# Substitutions in a minibinder against Nocardia 3-demethylubiquinone-9 3-methyltransferase

An arginine set among the hydrophobic side chains of a helix marks the site studied here on 3-demethylubiquinone-9 3-methyltransferase from Nocardia. The binder is a helical protein of 88 residues.

Target sequence: MRDPYWNHNTHYHPWLLAQLPATADTALDIGCGDGLLARKLARHCPSVLGVDIDAPVLAGAAPAPNVTYRQADFRYLTGTFDYVTAVATLHHVPVDEGLTALRRLVAPGGTLAVVGLWSMSLRADYDYLLRYPLIRAVDLLYRKSDPPAPTHDPEETLDDIRRSAAEILPGATIRKRLLWRYTLLWHRPASG

Starting binder: GLDIEDIFEDLSWFYFTKKEIKKLLKQSKAFSKYLKDLLKKAENGDDDFTDFFDDDDFDIDEIIKILKKFIKEYEDIIDYFEKKLKKA

The predicted pose of the binder on its target:
């Protein structure tokens, strides 16, 4: 079944789905928007909760039998989940606060997967200048449905995010990705 | 750093048609040529090149190293698309 649109966030849905543990009973998608990723997770996970702070966006979310949508700020959400995703959401809050909240939501033995944005600078990120023609070409070829959405400018650098993750999510891996995103993967110890 | 293997992983999640692969290949080859021309200007001390960069932050040896790295990466990207075109 084809996605209704493609953008720099949905491009990473294959990576996010690949991280879903086969044994996961529950998943939480933070910043779920219209629920597209949540519904994809629900094909392989018995219970999915999608949360977003923006009620109008959630009103457009298509229903699915094992998906619940809730308006919530993830920083105050309670419970734990076997798989937690956050796409283009973490940069809306201070990174220390955001990662601390995400850690709390991951069940022991669970997995956290983040697709995020960082505050880019020429000194740290000049390697993207090399890739810009490729990225532009791909955008032109593959951009079929890119509804305008307000972007929130990230305020933390990738080094800020790495430093915070090293303290709050020990063992997390963070990788730069082609389409202006980083991926963060963290596996919570089963004894924790 | 954005490593070449991460670029290939990202590219693997697209479903390009043969026509789209041909277009990407053409654009990658064109940019590779542009980078090679830039490298030649940098190595020869061409006035147009030096006027383009800020003197205070200018280190020609570092820029040459960066251009050589970029050219190598685009050669690898071209090879990737050529192989993909063969299989499409």
């Amino acid at each position: 079944m084809r996605d209704p649109y493609w953008n720099h966030n949905t491009h990473y849905h294959p990576w996010l789905l690949a991280q879903l543990p086969a044994t996961a009973d529950t998943a939480l998608d933070i910043g779920c928007g219209d629920g597209l990723l949540a519904r994809k997770l629900a094909r392989h996970c018995p219970s999915v909760l999608g949360v977003d702070i923006d009620a109008p966006v959630l009103a457009g979310a298509a229903p699915a039998p094992n998906v619940t949508y809730r308006q919530a700020d993830f920083r105050y959400l309670t419970g734990t989940f076997d798989y937690v995703t956050a796409v283009a959401t973490l940069h809306h809050v201070p990174v220390d606060e955001g990662l601390t909240a995400l850690r709390r939501l991951v069940a022991p033995g669970g997995t956290l997967a983040v697709v995020g944005l960082w505050s880019m600078s020429l000194r740290a990120d000049y390697d993207y200048l090399l890739r810009y023609p490729l990225i532009r070409a791909v955008d032109l070829l593959y951009r079929k449905s890119d509804p305008p959405a307000p972007t929130h400018d990230p305020e933390e650098t990738l080094d800020d995010i790495r430093r915070s993750a090293a303290e709050i999510l020990p063992g997390a891996t963070i990788r730069k990705r082609l389409l202006w995103r980083y991926t963060l993967l963290w596996h919570r110890p089963a004894s924790g | 750093g954005l490593d070449i293997e991460d670029i290939f992983e990202d590219l693997s999640w697209f479903y390009f048609t043969k026509k789209e692969i041909k277009k990407l290949l053409k654009q990658s080859k064109a940019f590779s040529k542009y980078l090679k021309d830039l490298l030649k200007k940098a190595e020869n001390g061409d006035d147009d090149f030096t006027d383009f960069f800020d003197d205070d932050d200018f280190d020609i040896d570092e820029i040459i190293k960066i251009l050589k790295k970029f050219i190598k990466e685009y050669e690898d990207i071209i090879d990737y698309f050529e192989k993909k075109l063969k299989k499409a």

That arginine, target R131, lies beside a nonpolar stretch running from L130 to Y142. The site also includes target H11, Y12, P14 and W15, and a basic strand, R175 to R177, followed by L178. Nothing here is measured in the laboratory: every structure and every effect is a computed prediction. Each mutant is built on, and compared with, the running best, initially the starting binder.

Mutant 1. E73Q changes a glutamate in binder helix 4 that forms a salt bridge with target R131. The substitution is predicted to make the binder more potent, and it is carried forward. Q73 hydrogen-bonds to R131, while binder F52 gains contact with target L129 and L130 and the backbone of binder D57 bonds to target R123. A neutral amide apparently serves R131 well enough, and the gain may come from better seating nearby.

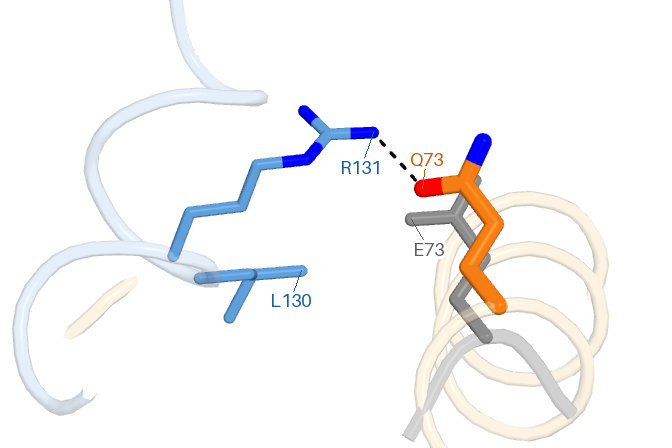
E73Q beside target L130 and R131, with the old side chain in gray, the new one in orange and target residues in blue. Each close-up shows one of several predicted models, with close polar atoms joined by dashes; some don't hold up in repeat predictions, and the text doesn't count them.

Mutant 2. F31Y adds a hydroxyl to a helix 2 ring that rests against target L130 and P133. Predicted affinity is neither appreciably raised nor lowered, and F31 stays. Y31 touches the same residues, although binder L2 loses its backbone hydrogen bond to target R131 and binder F52 leaves target L129. The shared aromatic ring probably does the useful work here.

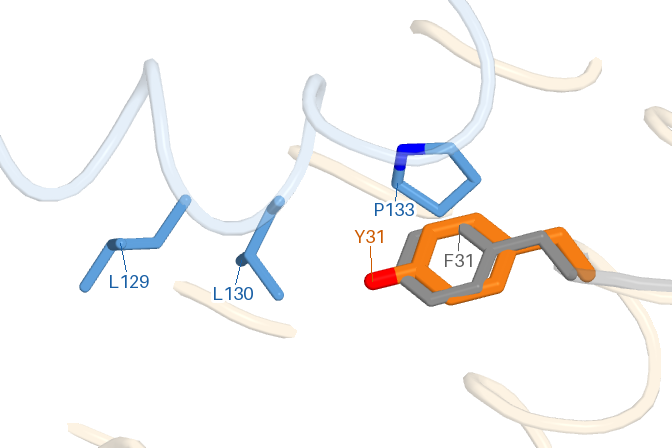
F31Y with target L129, L130 and P133.

Mutant 3. D6Y replaces a helix 1 aspartate that forms salt bridges with target R175 and R177. Modelled binding stays about where it was, so the running best is unchanged. Y6 lies against both arginines, and binder L11 gains contact with target L178, while links to target H11, L122 and R123 are lost elsewhere. Aromatic packing on the arginines may roughly compensate for the missing charge pairing.

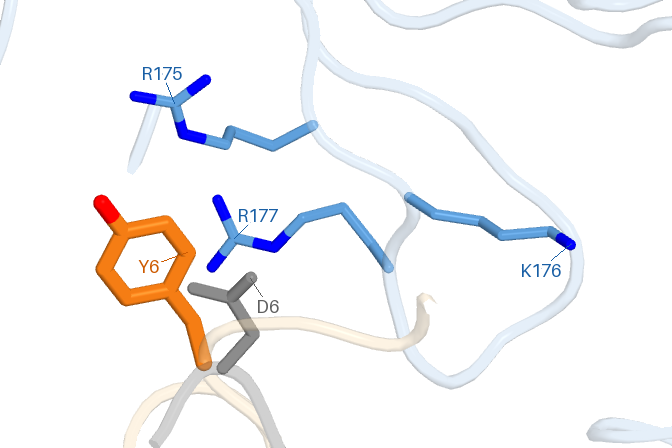
D6Y with target R175, K176 and R177.

Mutant 4. F31Y is now paired with F70Y in helix 4. F31 touches target L130 and P133, and F70 touches Y126, D127, L130 and R131. The pair weakens predicted binding and is dropped. Y31 adds a hydrogen bond to the target L130 backbone, but Y70 leaves Y126, and binder F52, D57 and F58 lose contacts. Since F31Y alone is neutral, the cost appears to lie with F70Y in this setting, perhaps because two new hydroxyls around L130 are hard to accommodate together.

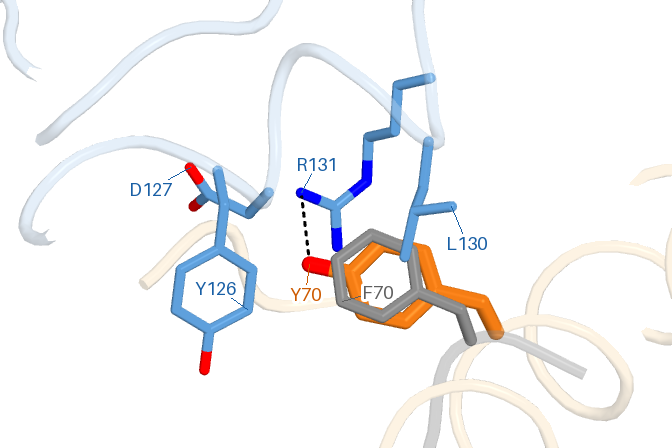
F70Y with target Y126, D127, L130 and R131.

Mutant 5. D10N alters a helix 1 aspartate that hydrogen-bonds to target H11 and Y12 and sits against Y12 and L178. This mutant's predicted grip is far looser, and it is discarded. No reliable bound arrangement emerges, so its contacts cannot be read. Asparagine is nearly the same size as aspartate, which suggests that the site needs the carboxylate itself, for its charge or its ability to accept hydrogen bonds through both oxygens.

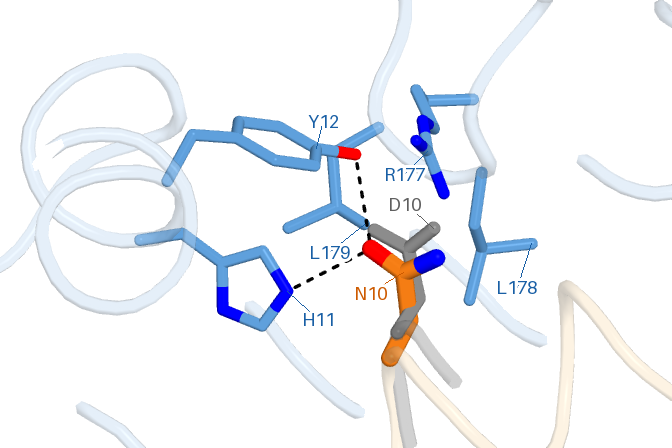
D10N with target H11, Y12, R177, L178 and L179.

Mutant 6. L2R and D6W are made together. L2, in the binder's opening loop, nestles among target Y128, R131 and K176 to L178, with backbone hydrogen bonds to D127 and R131; D6 pairs with target R175 and R177. The mutant is expected to be far less potent and is not kept. It cannot be placed on the target with confidence. Position 6 tolerates tyrosine, so the likelier cause is an arginine brought into already basic surroundings, although tryptophan's bulk may contribute.

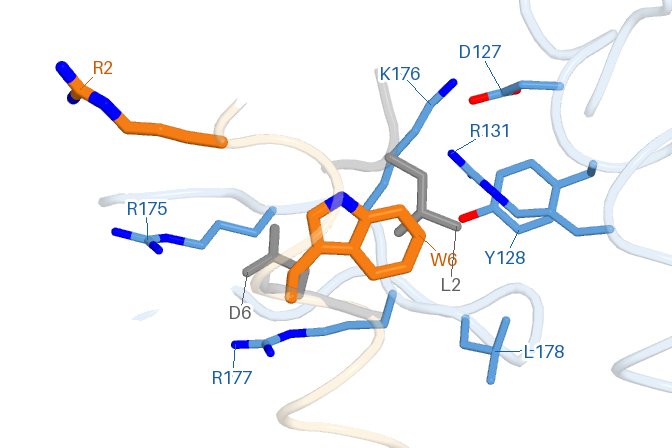
L2R and D6W with target D127, Y128, R131 and R175 to L178.

Mutant 7. I7V shortens a helix 1 residue touching target R131, and E20Q neutralizes a helix 2 residue touching target L141. Computed affinity is raised, and both substitutions enter the running best. V7 meets L178 as well as R131, and Q20 remains on L141. Binder Q27 gains packing and a hydrogen bond at target P133, while binder F52 leaves target L130. Valine may fit more closely, and an amide may suit a leucine neighbour better than a charge does, but the effects cannot be separated.

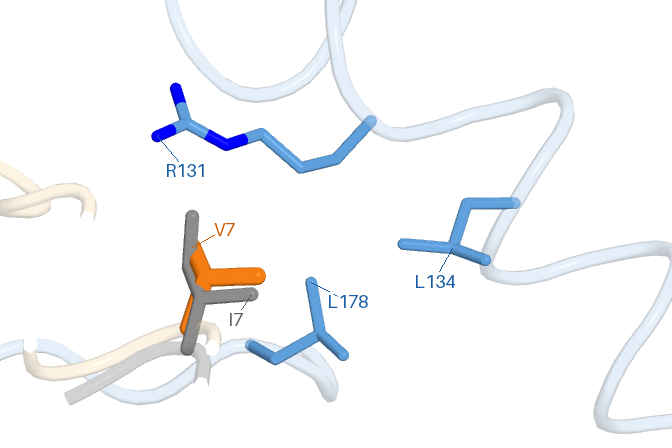
I7V with target R131, L134 and L178.

Mutant 8. W13Y, F70Y and Y74W exchange three aromatic residues. In helix 1, W13 covers target H11, Y12, P14 and W15. In helix 4, F70 meets target Y126, D127 and L130, while Y74 touches L130 and bonds to its backbone. Predicted binding goes up, and all three are retained. Y13 gives up Y12, and Y70 trades Y126 for R131. W74 keeps the backbone bond and lies against R131 and L134, and binder D10 gains a salt bridge with target R177. Broader packing around R131 or the new bridge could explain the gain. F70Y, earlier part of a losing pair, is evidently acceptable in this company.

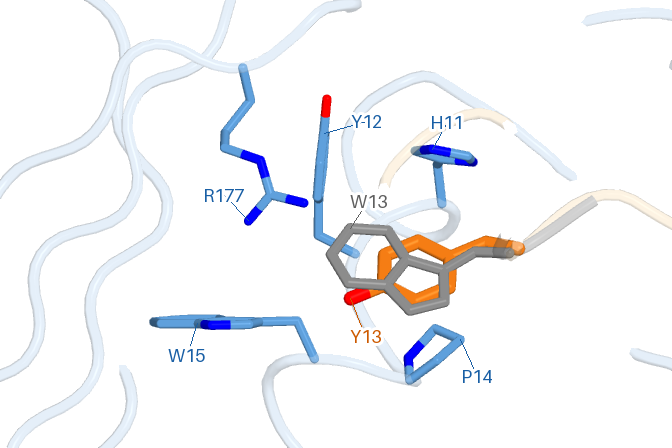
W13Y with target H11, Y12, P14, W15 and R177.

Mutant 9. D10E comes with Q27L in helix 2 and I66L in helix 4. D10 bonds to target H11, Y12, R177 and the L178 backbone, Q27 now only grazes A137, and I66 rests on Y126. The combination greatly weakens modelled binding and is rejected. E10 keeps hydrogen bonds to H11, Y12 and L178 but loses the R177 salt bridge and its own backbone bond to H11. L27 reaches target P133, and L66 stays on Y126. The longer acid plausibly disturbs a closely spaced polar network, though the leucines are not cleared.

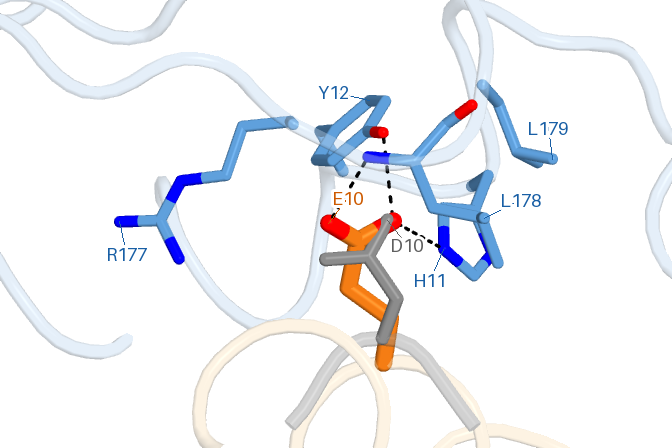
D10E with target H11, Y12, R177, L178 and L179.

Mutant 10. L35Y enlarges a helix 2 residue at the fringe of target L130, and F52S removes a helix 3 ring that contacts target L129. The computed grip is much looser, so neither is adopted. Y35 packs against L130, but S52 makes no lasting contact, and binder L2, F31 and W74 lose packing on target D127, L130 and R131, respectively. Tyrosine may crowd F31, or losing the phenylalanine may unsettle the binder's helices.

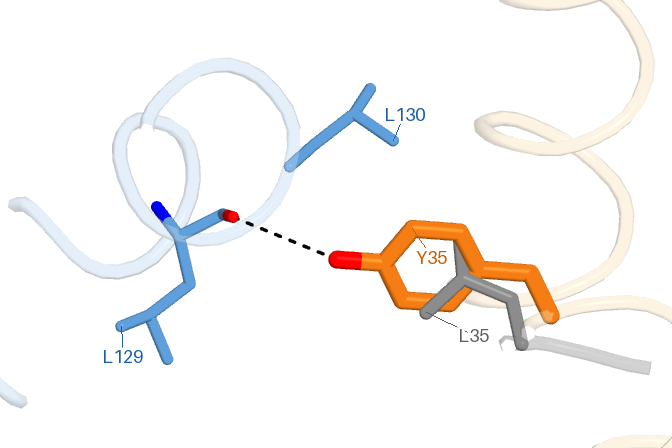
L35Y with target L129 and L130.

Mutant 11. F16R, L24F and I66M change three hydrophobic contacts. F16, in the loop after helix 1, lies on target V138 and Y142; L24 in helix 2 touches L141; and I66 touches Y126. The mutant is predicted to be much less potent and is set aside. Its position on the target is too uncertain to assign contacts. Placing a charged arginine on a nonpolar patch is a plausible cause, but none of the substitutions is tested alone.

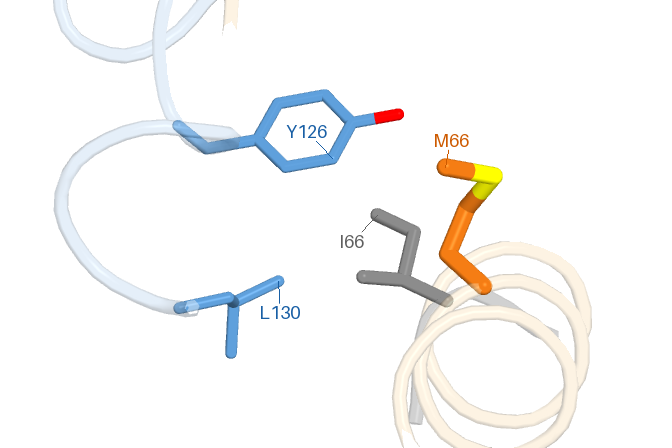
I66M with target Y126 and L130, shown with the mutant laid onto the earlier design's pose.

Mutant 12. Y13W and Y70F restore two original rings, and Q20D introduces a short acid. Y13 contacts target H11, P14 and W15, Q20 contacts L141, and Y70 contacts D127, L130 and R131. Predicted affinity is sharply lowered, and the running best stands. W13 regains Y12, F70 moves from R131 back to Y126, and D20 stays against L141. Binder E9 and D10 lose salt bridges to target R175 and R177, respectively, and binder W74 leaves R131. Those losses may account for the drop, as may a charge beside L141.

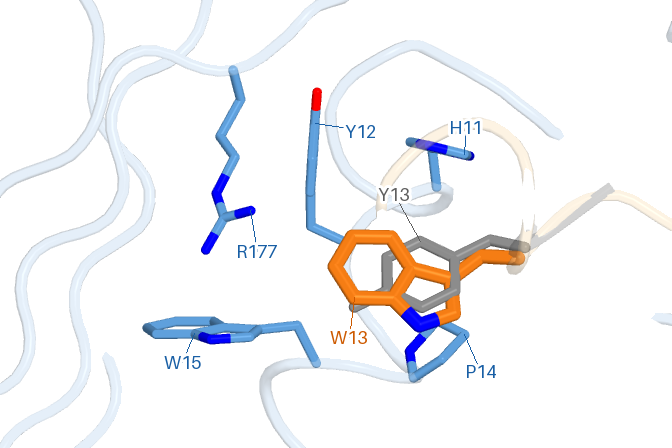
Y13W with target H11, Y12, P14, W15 and R177.

Mutant 13. L2S, F16M and F81Y are combined. L2 fills the space between target D127, Y128, R131 and K176 to L178; F16 covers V138 and Y142; and F81 in helix 4 touches L134. Modelled binding goes down steeply, and the mutant is dropped. S2 retains only a backbone hydrogen bond to R131, M16 shifts to target L141, and Y81 has no stable contact. Emptying the leucine's niche is the most conspicuous change, although lost packing at all three positions may matter.

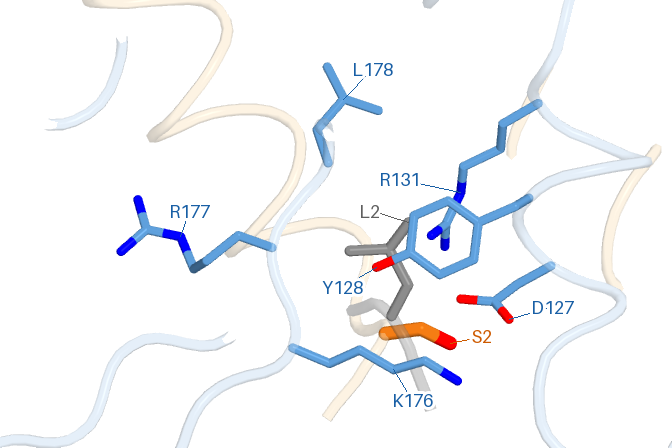
L2S with target D127, Y128, R131, K176, R177 and L178.

Mutant 14. F14Y, L24V and Y70K are introduced together. Loop residue F14 sits among target W6, H11, V138 and Y142, L24 touches L141, and Y70 spans D127, L130 and R131. The set strongly weakens predicted binding and is not retained. No dependable complex is obtained, so contacts cannot explain the result. A hydroxyl in the F14 pocket, reduced reach at position 24 and a lysine near R131 are all possible causes.

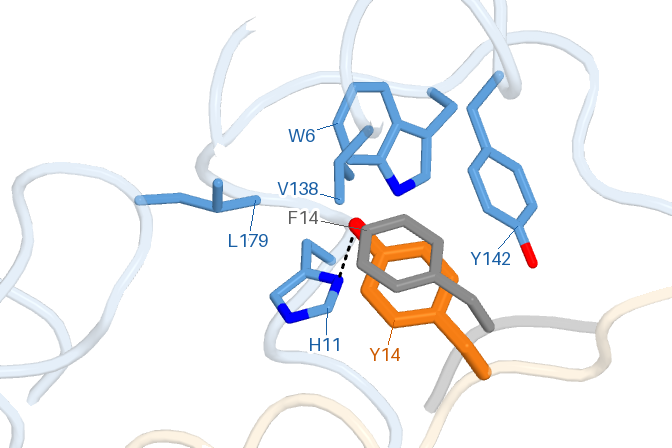
F14Y with target W6, H11, V138, Y142 and L179.

Mutant 15. F58D and W74Q replace rings with polar groups. Loop residue F58 leans on target L122, R123 and Y126, while W74 contacts R131 and L134 and bonds to the L130 backbone. The predicted grip is about as tight as before, and the running best is unchanged. D58 has no persistent contact and Q74 only brushes R131, though binder Q20 gains a hydrogen bond to the target L141 backbone. The contacts do not readily explain why so much lost packing costs so little.

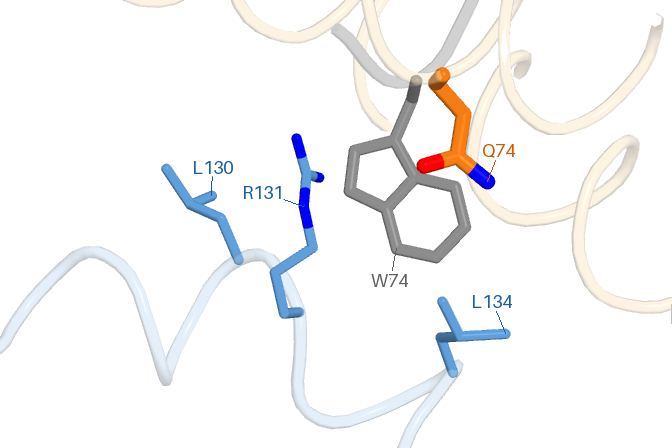
W74Q with target L130, R131 and L134.

Mutant 16. K23F and Q27V both lie in helix 2, where K23 now has no consistent target contact and Q27 scarcely reaches target A137. The pair is predicted to make the binder more potent and is carried forward. F23 settles against target A137 and L141, and V27 against P133. Nonpolar side chains probably cover this hydrophobic face better than flexible polar ones, though the share of each is unknown.

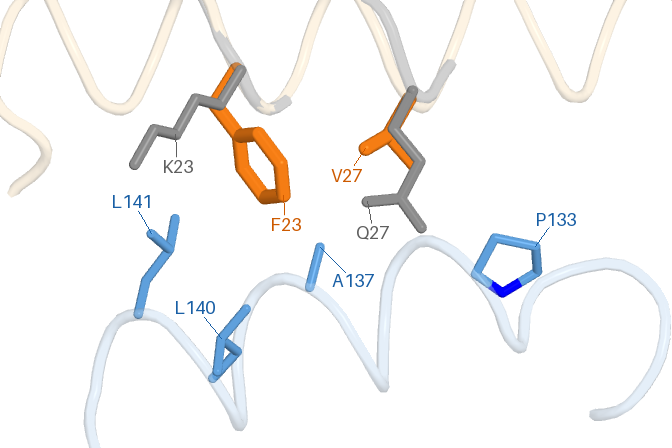
K23F and Q27V with target P133, A137, L140 and L141.

The best design overall is mutant 16, which carries I7V, W13Y, E20Q, K23F, Q27V, F70Y, E73Q and Y74W. It is predicted to bind far better than the starting binder, and its interface is modelled with confidence.

Final binder: GLDIEDVFEDLSYFYFTKKQIKFLLKVSKAFSKYLKDLLKKAENGDDDFTDFFDDDDFDIDEIIKILKKYIKQWEDIIDYFEKKLKKA

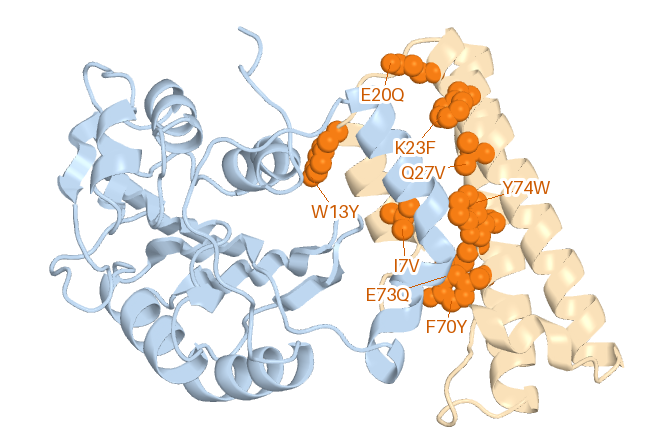
The final complex, with the target in pale blue, the binder in pale orange and side chains that differ from the start as orange spheres.

The predictions favor, most clearly, an aspartate at binder position 10, facing target H11, Y12, R177 and L178. Asparagine alone is very costly there, and glutamate appears only in a much poorer combination. They also favor leucine at position 2, between the target's R131 helix and basic strand, and phenylalanines at 14 and 16 against target V138 and Y142, though this evidence comes from combined substitutions.

Along target P133, A137 and L141, the preferred binder surface is uncharged and mostly hydrophobic: Q20, F23, L24, V27 and an aromatic ring at 31. Near target R131, glutamine is favored over glutamate at binder position 73. Binder V7, Y13, Y70 and W74 belong to favorable combinations, without individual proof of benefit. Position 6 accepts aspartate or tyrosine, and the rings at 58 and 74 can be replaced together with little predicted change.

The predictions disfavor combinations that put positive charge at binder positions 2, 16 or 70, aspartate at 20, or serine in place of L2 or F52, as well as the tested pairing of tyrosines at 31 and 70. Overall, they favor a precisely placed carboxylate, flanked by hydrophobic anchors, with nonpolar cover along the target's exposed helix.